Student: The target is a DUF427 domain-containing protein from Pseudomonadota.

Target sequence: MSRLTIHNPDNDAHFMRVKPVKAAVRVSRAGTLLAESRNALRVQETGKDVYDPVLYIPEAGVTGPLEPVSGKSTHCPLKGDASYFTLNGEEIAWTYDRPFEWSEQLRGHVAFYTNKVTIEETGTDALL

Starting nanobody, numbered sequentially along the chain: QVKLQESGGGLVQPGESLTLSCAVSVRNFDRMNLGWYRQAPGKQREMVASISSGGYTNYLDSVKGRFTVSRDNTKNTVKLQMNSLKPEDTAIYYCNAWLFSSSSALNYWGQGTQVTVSS

Modelled complex:
Amino acid sequence: MSRLTIHNPDNDAHFMRVKPVKAAVRVSRAGTLLAESRNALRVQETGKDVYDPVLYIPEAGVTGPLEPVSGKSTHCPLKGDASYFTLNGEEIAWTYDRPFEWSEQLRGHVAFYTNKVTIEETGTDALL
Amino acid sequence: QVKLQESGGGLVQPGESLTLSCAVSVRNFDRMNLGWYRQAPGKQREMVASISSGGYTNYLDSVKGRFTVSRDNTKNTVKLQMNSLKPEDTAIYYCNAWLFSSSSALNYWGQGTQVTVSS
């Protein structure tokens, strides 16, 4: 049950840990809310380097006016195939719409480029 | 196999209202993100209003407070209520639908309906 490490089957040094985010997550850009959820996932990936954690937000929590990028798909040997989205013509987000079986929990979640958005995590225990 | 059919366009005077409707023939309508776009002659197509699968709405700044987008998941329709119409709202209006979880290319468009606001 507590085993959260998922490996690339062709490279054991390429792996991730997926953890629920206990806080409310809000994603914004230039004062515009793009996504919010209390059910986000935090993905910590290691490959050639230890990457900064990436938050994956349930698609139902996306609030911003994203547009799909036609014809763009990328492949990650750990996570599967990803599709991309723009805000006002700038690529800002992606989703693994064809995840591998071992990465199935990423399905239905959207991640944002951390250098293009503001991400805030706030505790739910502070509800007034 | 997905078909979007707009209705409700026409010729109106400034200050009048129109309601656009789009019927979307699809099984998973409740998971779709829906929108209205417009294109005036000589201009790029622009998003006017959107309503996500989660019910969140977004509007072009110039139509905020005048236009309202809504969806009816039981009738598989998306509507655009357009109030206080201005000559600059004249354009062909297109219904749009897409899914996050569909692979890369599934972005559906209607044929468009003309809205003309006399000057």
């Amino acid at each position: 049950m507590s085993r959260l490490t998922i490996h690339n089957p062709d490279n054991d040094a390429h792996f991730m840990r997926v953890k629920p985010v206990k806080a409310a997550v809000r994603v914004s850009r230039a004062g515009t809310l793009l996504a919010e959820s209390r059910n986000a996932l935090r993905v910590q990936e290691t490959g050639k380097d230890v990457y900064d954690p990436v938050l994956y937000i349930p698609e139902a929590g996306v609030t911003g006016p994203l547009e799909p990028v036609s014809g763009k798909s990328t492949h990650c040997p750990l996570k599967g195939d990803a599709s991309y989205f723009t805000l006002n013509g700038e690529e800002i987000a992606w989703t693994y719409d064809r995840p591998f079986e071992w990465s199935e929990q990423l399905r239905g979640h959207v991640a944002f480029y951390t250098n293009k958005v503001t991400i805030e995590e706030t505790g739910t225990d502070a509800l007034l | 196999q997905v078909k979007l059919q707009e209705s409700g366009g026409g010729l109106v005077q400034p200050g009048e209202s129109l309601t656009l409707s789009c019927a979307v023939s699809v099984r998973n309508f409740d998971r779709m993100n829906l929108g209205w776009y417009r294109q005036a002659p000589g201009k790029q197509r622009e998003m006017v209003a959107s309503i996500s699968s989660g019910g969140y709405t977004n509007y072009l700044d110039s139509v905020k407070g005048r236009f309202t987008v809504s969806r009816d998941n039981t009738k598989n329709t998306v509507k655009l209520q357009m109030n206080s119409l201005k000559p600059e709202d004249t354009a062909i209006y297109y219904c749009n639908a897409w899914l996050f979880s569909s692979s890369s290319a599934l972005n559906y468009w209607g044929q468009g309906t003309q809205v003309t606001v006399s000057s």

Tutor: Every structure and outcome here is a model's prediction, not a laboratory measurement.

Student: The first candidate is Y56Q/W98L. The binder's Tyr56, in CDR2, hydrogen-bonds to target Glu36 and rests on Gly61 and Thr63. Its Trp98, in CDR3, covers target Leu66, Pro68 and Phe85. What happens?

Tutor: Predicted affinity is far lower, and the binder has no reliable placement. Losing two broad aromatic surfaces probably costs packing, though their effects can't be separated.

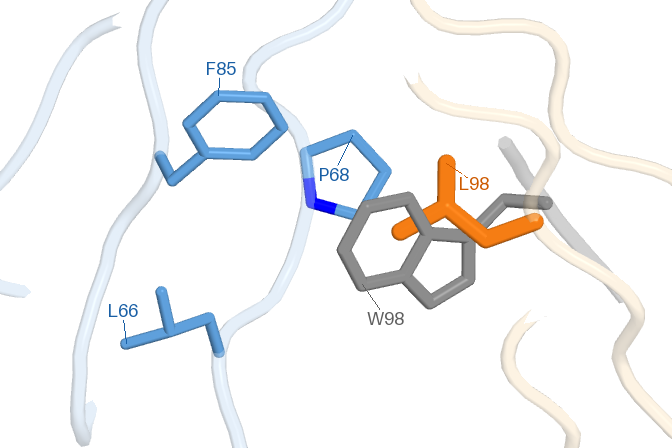
W98L is overlaid on the baseline pose near target Leu66, Pro68 and Phe85, with the old side chain gray, the new one orange and target residues blue. Each close-up shows one of several predicted models, with close polar atoms joined by dashes; the discussion ignores those that don't recur across predictions.

Student: What about F100Y/N107R in CDR3? Binder Phe100 nestles among target Glu59, Val62, Leu66, Phe85 and Val110, while binder Asn107 touches target Pro68.

Tutor: It is a much poorer predicted binder, with no dependable pose. A hydroxyl may be unwelcome in that mostly hydrophobic pocket, or arginine may fit badly against the proline.

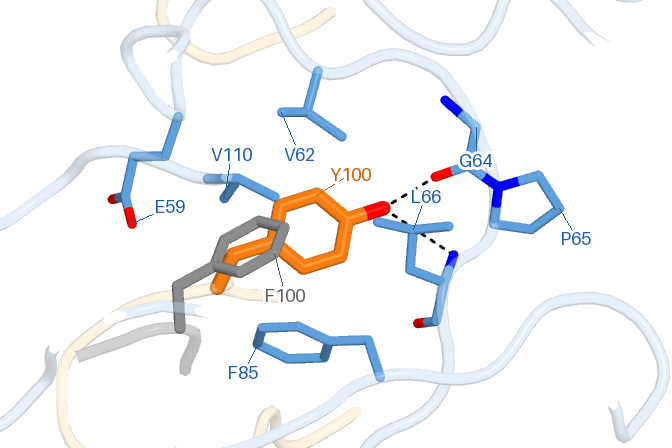
F100Y is shown among target Glu59, Val62, Leu66, Phe85 and Val110.

Student: And R31M/S104R? Arg31 in CDR1 forms a salt bridge with target Glu59, and Ser104 in CDR3 grazes target Ser70, Gly71, Ser83 and Asp97.

Tutor: It comes out far behind in the prediction, with its contacts unresolved. Methionine cannot form the salt bridge, and arginine may crowd a spot where serine fits.

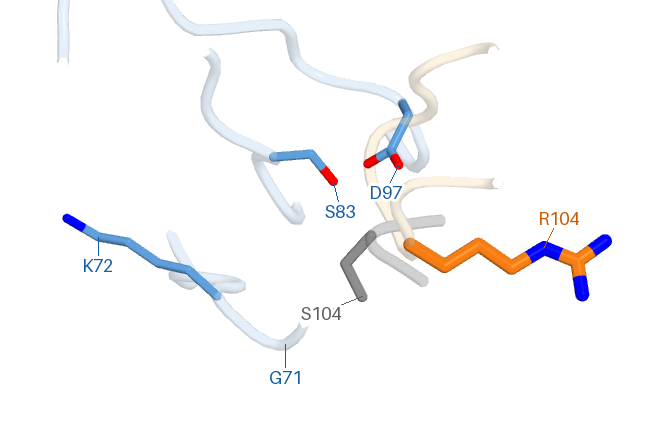
S104R is overlaid on the baseline pose near target Gly71, Lys72, Ser83 and Asp97.

Student: Y56W/F100L changes the binder's tyrosine beside target Glu36 and its phenylalanine in the pocket. How does it fare?

Tutor: The pair is predicted to be very harmful, and no convincing complex forms. Tryptophan may not reproduce tyrosine's hydrogen bond, and leucine may fill the pocket less well than a flat ring.

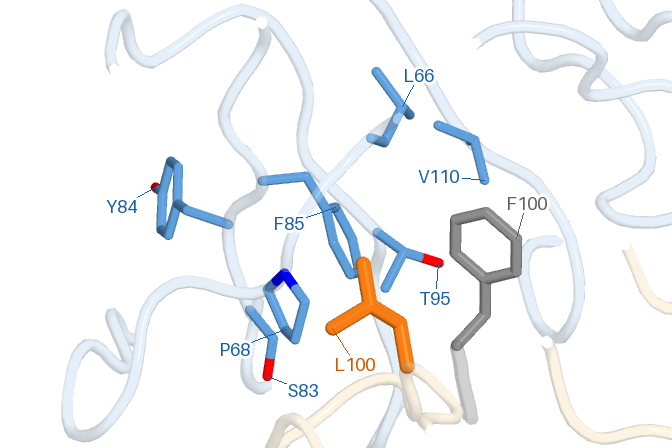
F100L is overlaid on the baseline pose near target Leu66, Phe85, Thr95 and Val110.

Student: Next is N58D/S102I. Asn58 in CDR2 hydrogen-bonds to the backbone of target Thr63 and lies against Gly64 and Pro65. Ser102 in CDR3 just brushes target Asp97.

Tutor: Predicted affinity is much lower, and the placement is uncertain. An added negative charge may suit this acidic surface poorly, as may a greasy isoleucine beside an aspartate.

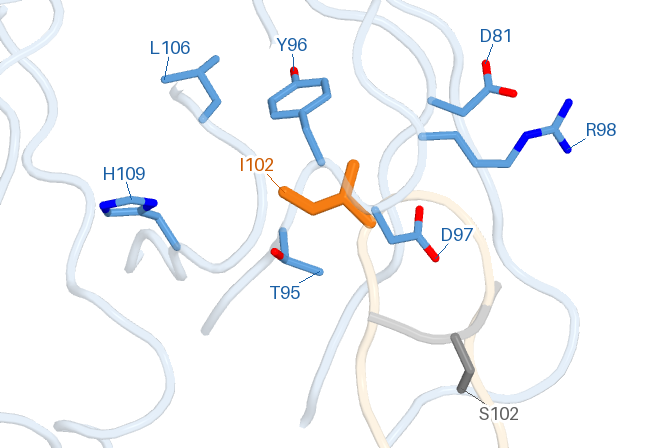
S102I is overlaid on the baseline pose near target Thr95, Asp97 and Arg98.

Student: What does F100V/S104D do? It replaces the binder's pocket ring and a serine lightly touching target Ser83 and Asp97.

Tutor: It gives a far poorer predicted binder without a trustworthy pose. Valine probably leaves space unfilled, and the new aspartate could repel target Asp97.

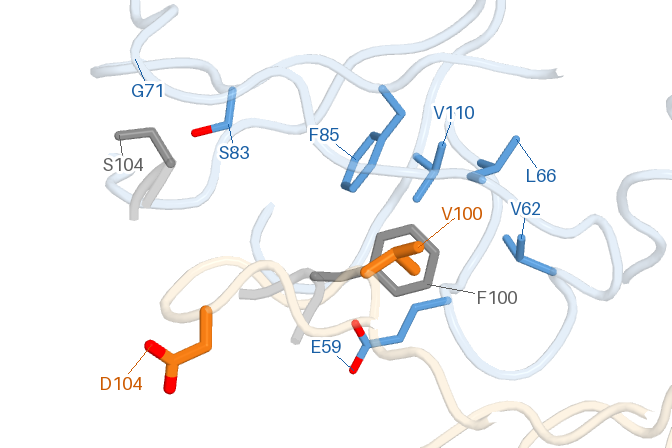
F100V/S104D is shown with target Val62, Leu66, Ser83, Phe85 and Val110.

Student: How about N58W/L99R? Binder Asn58 has that hydrogen bond to target Thr63, while Leu99 in CDR3 makes no lasting target contact.

Tutor: This candidate comes out ahead in the prediction and becomes the baseline. Binder Trp58 lies against target Pro65, and binder Arg99 has no consistent partner. The Thr63 hydrogen bond is gone, as is the salt bridge from binder Arg31 to target Glu59. Aromatic rings pack well on proline, which may explain the gain, but arginine could also help by complementing the target's negative charge.

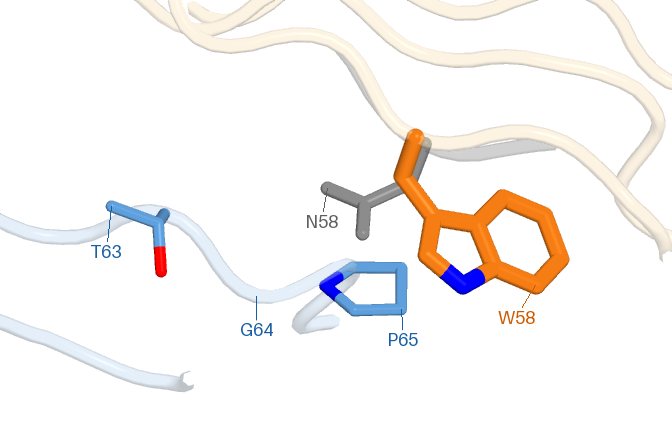
N58W is shown beside target Thr63, Gly64 and Pro65.

Student: On that baseline comes G54P/F100L. Gly54 in CDR2 skims target Ala60, and binder Phe100 still occupies its pocket.

Tutor: Predicted affinity is far lower, and the binder shifts. Its Pro54 still only skims target Ala60. Its Leu100 touches target Glu59, Thr95 and Gly108, with a backbone hydrogen bond to Glu59, but no longer meets the pocket's hydrophobic residues.

New links join binder Asn33 to target Glu59, binder Arg45 to target Glu67, and binder Ser102 to target Arg107. Meanwhile, the binder's framework Tyr37 and Met47 lose target Glu67, and its Tyr56 loses the bond to target Glu36. The new polar contacts apparently cannot make up for the original fit.

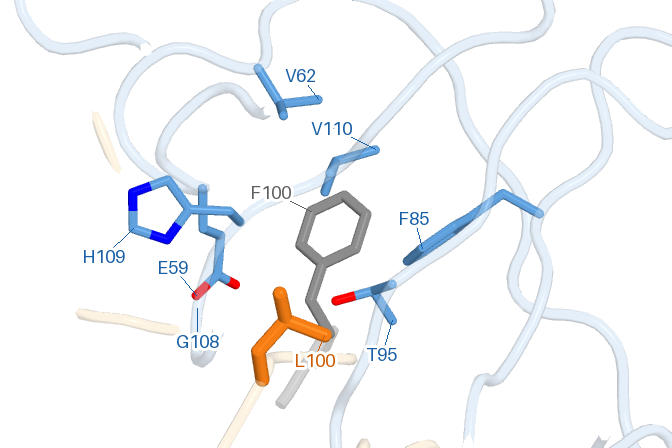
F100L is shown with target Glu59, Phe85, Thr95 and Gly108.

Student: What of Y56I/F100I? In the baseline, binder Tyr56 contacts target Glu36, Gly61 and Thr63, and binder Phe100 sits against target Val62, Leu66 and Phe85.

Tutor: It falls far behind in the prediction, with no settled pose. Isoleucine is hydrophobic, so ring shape or the tyrosine hydroxyl may be what is missing.

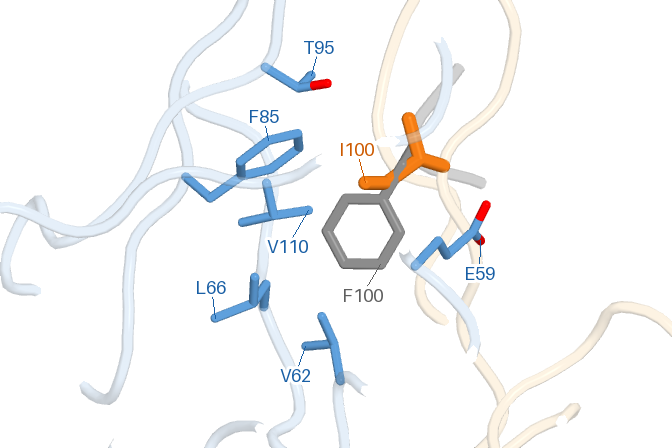
F100I is shown among target Val62, Leu66, Phe85 and Val110.

Student: Y56D/S101G changes two hydrogen-bonding binder residues: Tyr56, paired with target Glu36, and Ser101 in CDR3, paired with target Glu59.

Tutor: Together they are predicted to be very harmful, leaving no reliable contacts to inspect. Aspartate would put like charges together at target Glu36, while glycine removes a hydroxyl and may loosen the loop.

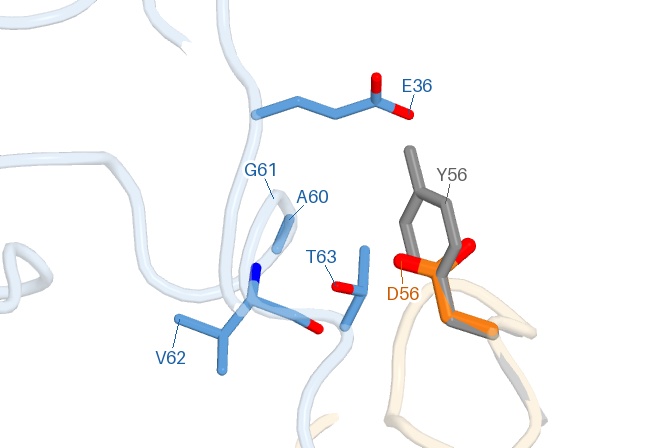
Y56D is overlaid on the baseline pose near target Glu36, Gly61 and Thr63.

Student: And Y56R/W58F, replacing the binder's tyrosine at target Glu36 and its tryptophan on target Pro65?

Tutor: That is a much poorer predicted binder, and its position is unclear. Arginine could in principle pair with glutamate, but it may lack tyrosine's snug fit, and phenylalanine offers the proline less surface.

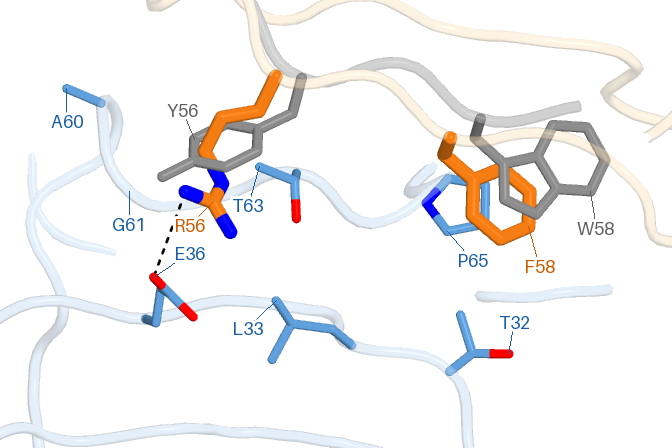
Y56R/W58F is shown with target Glu36, Gly61, Thr63 and Pro65.

Student: How does Y56M/S102T do? Binder Tyr56 lies over target Gly61 and Thr63 while bonding to Glu36, and binder Ser102 hardly reaches target Asp97.

Tutor: Predicted affinity is again far lower, with no credible pose. Serine to threonine is a modest change, so I suspect the lost tyrosine, although this pair doesn't prove it.

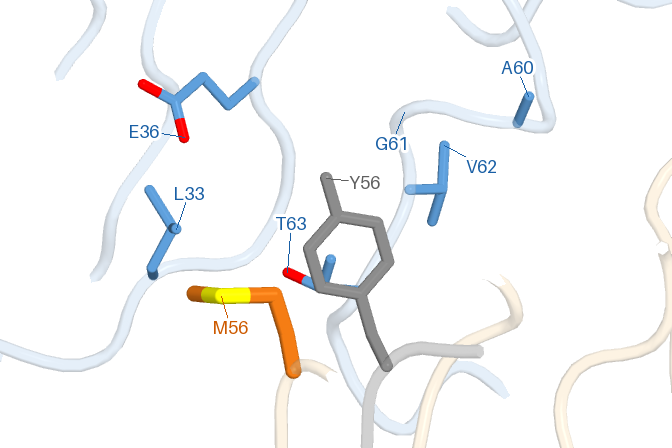
Y56M is shown near target Glu36, Gly61 and Thr63.

Student: Next is S50L/S52T in CDR2. Binder Ser50 makes only glancing contact with target Pro65, as does binder Ser52 with target Val62.

Tutor: Predicted affinity is higher, and both mutations join the baseline. Binder Leu50 now packs against target Pro65, while binder Thr52 only brushes target Val62 and Thr63. Binder Ser103 also gains contact with target Arg98. Fuller hydrophobic cover of the proline is a plausible reason, though threonine may contribute.

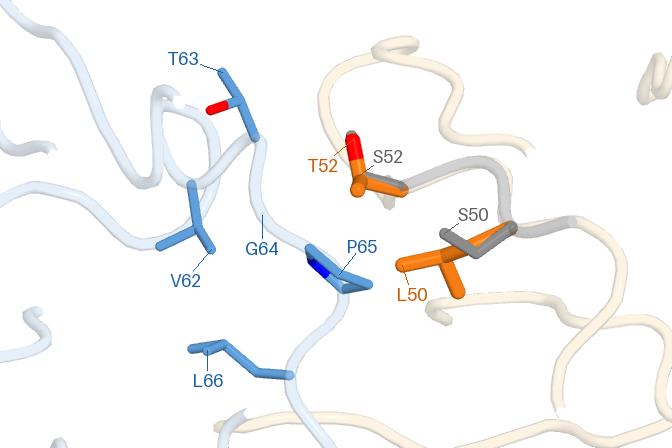
S50L/S52T is shown beside target Val62, Thr63 and Pro65.

Student: What about W98F/S104T? Binder Trp98 spans target Leu66, Pro68 and Phe85, and binder Ser104 grazes target Asp97.

Tutor: It comes out behind in the prediction, so the baseline stays. Binder Phe98 keeps target Pro68 but loses Leu66 and Phe85. Binder Thr104 lightly touches target Ser83 and Asp97, and binder Ser101 gains a backbone hydrogen bond to target Glu59. The smaller ring seems unable to span the whole patch.

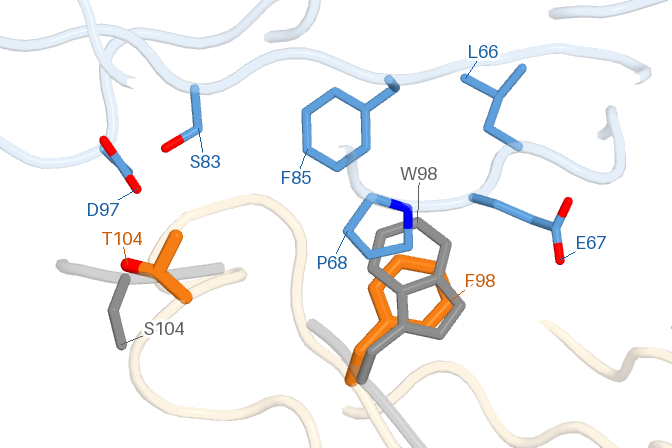
W98F/S104T is shown with target Leu66, Pro68, Ser83, Phe85 and Asp97.

Student: And L50A/F100Y, changing the binder's leucine on target Pro65 and its phenylalanine in the pocket?

Tutor: The pair is predicted to be very harmful, with no dependable placement. Alanine probably gives up proline packing, and tyrosine again brings a hydroxyl that may be costly to bury.

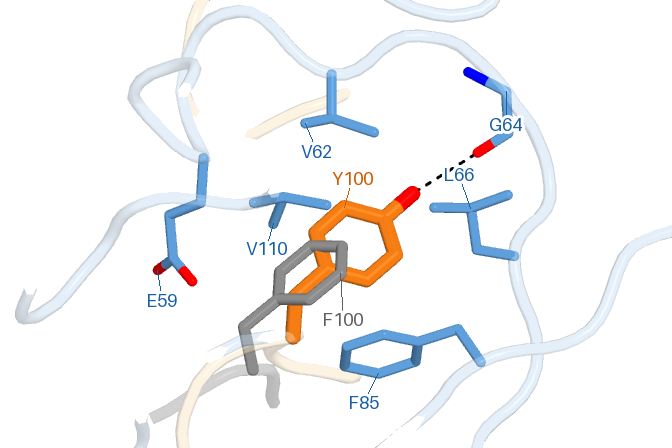
F100Y is shown among target Glu59, Val62, Leu66, Phe85 and Val110.

Student: Which design is best overall?

Tutor: The one carrying S50L/S52T/N58W/L99R. It is a far better predicted binder than the start, with a confidently modelled interface.

Its sequence: QVKLQESGGGLVQPGESLTLSCAVSVRNFDRMNLGWYRQAPGKQREMVALITSGGYTWYLDSVKGRFTVSRDNTKNTVKLQMNSLKPEDTAIYYCNAWRFSSSSALNYWGQGTQVTVSS

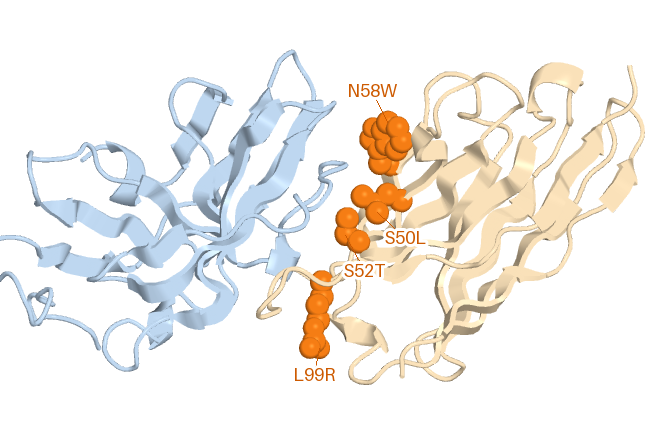
The whole final complex is shown with the target pale blue, the binder pale orange and side chains that differ from the start as orange spheres.

Student: So what does this target want from a binder?

Tutor: The predictions favor three aromatic binder residues. Phe100 fills the pocket formed by target Val62, Leu66, Phe85 and Val110. Trp98 spans target Leu66, Pro68 and Phe85. Tyr56 offers a ring to target Gly61 and Thr63 and a hydrogen bond to Glu36.

They also favor large hydrophobic side chains around target Pro65, where binder Leu50 and Trp58 join Met47. Hydrogen bonds from binder Tyr37 to target Glu67 and from binder Ser101 to target Glu59 accompany this packing, whereas the binder's Arg31 salt bridge is absent from the best design.

The predictions argue against shrinking or replacing the three aromatics, adding a hydroxyl in the pocket, or placing acidic residues near this already acidic surface. Every candidate changes two residues at once, so each preference for a single position remains an inference.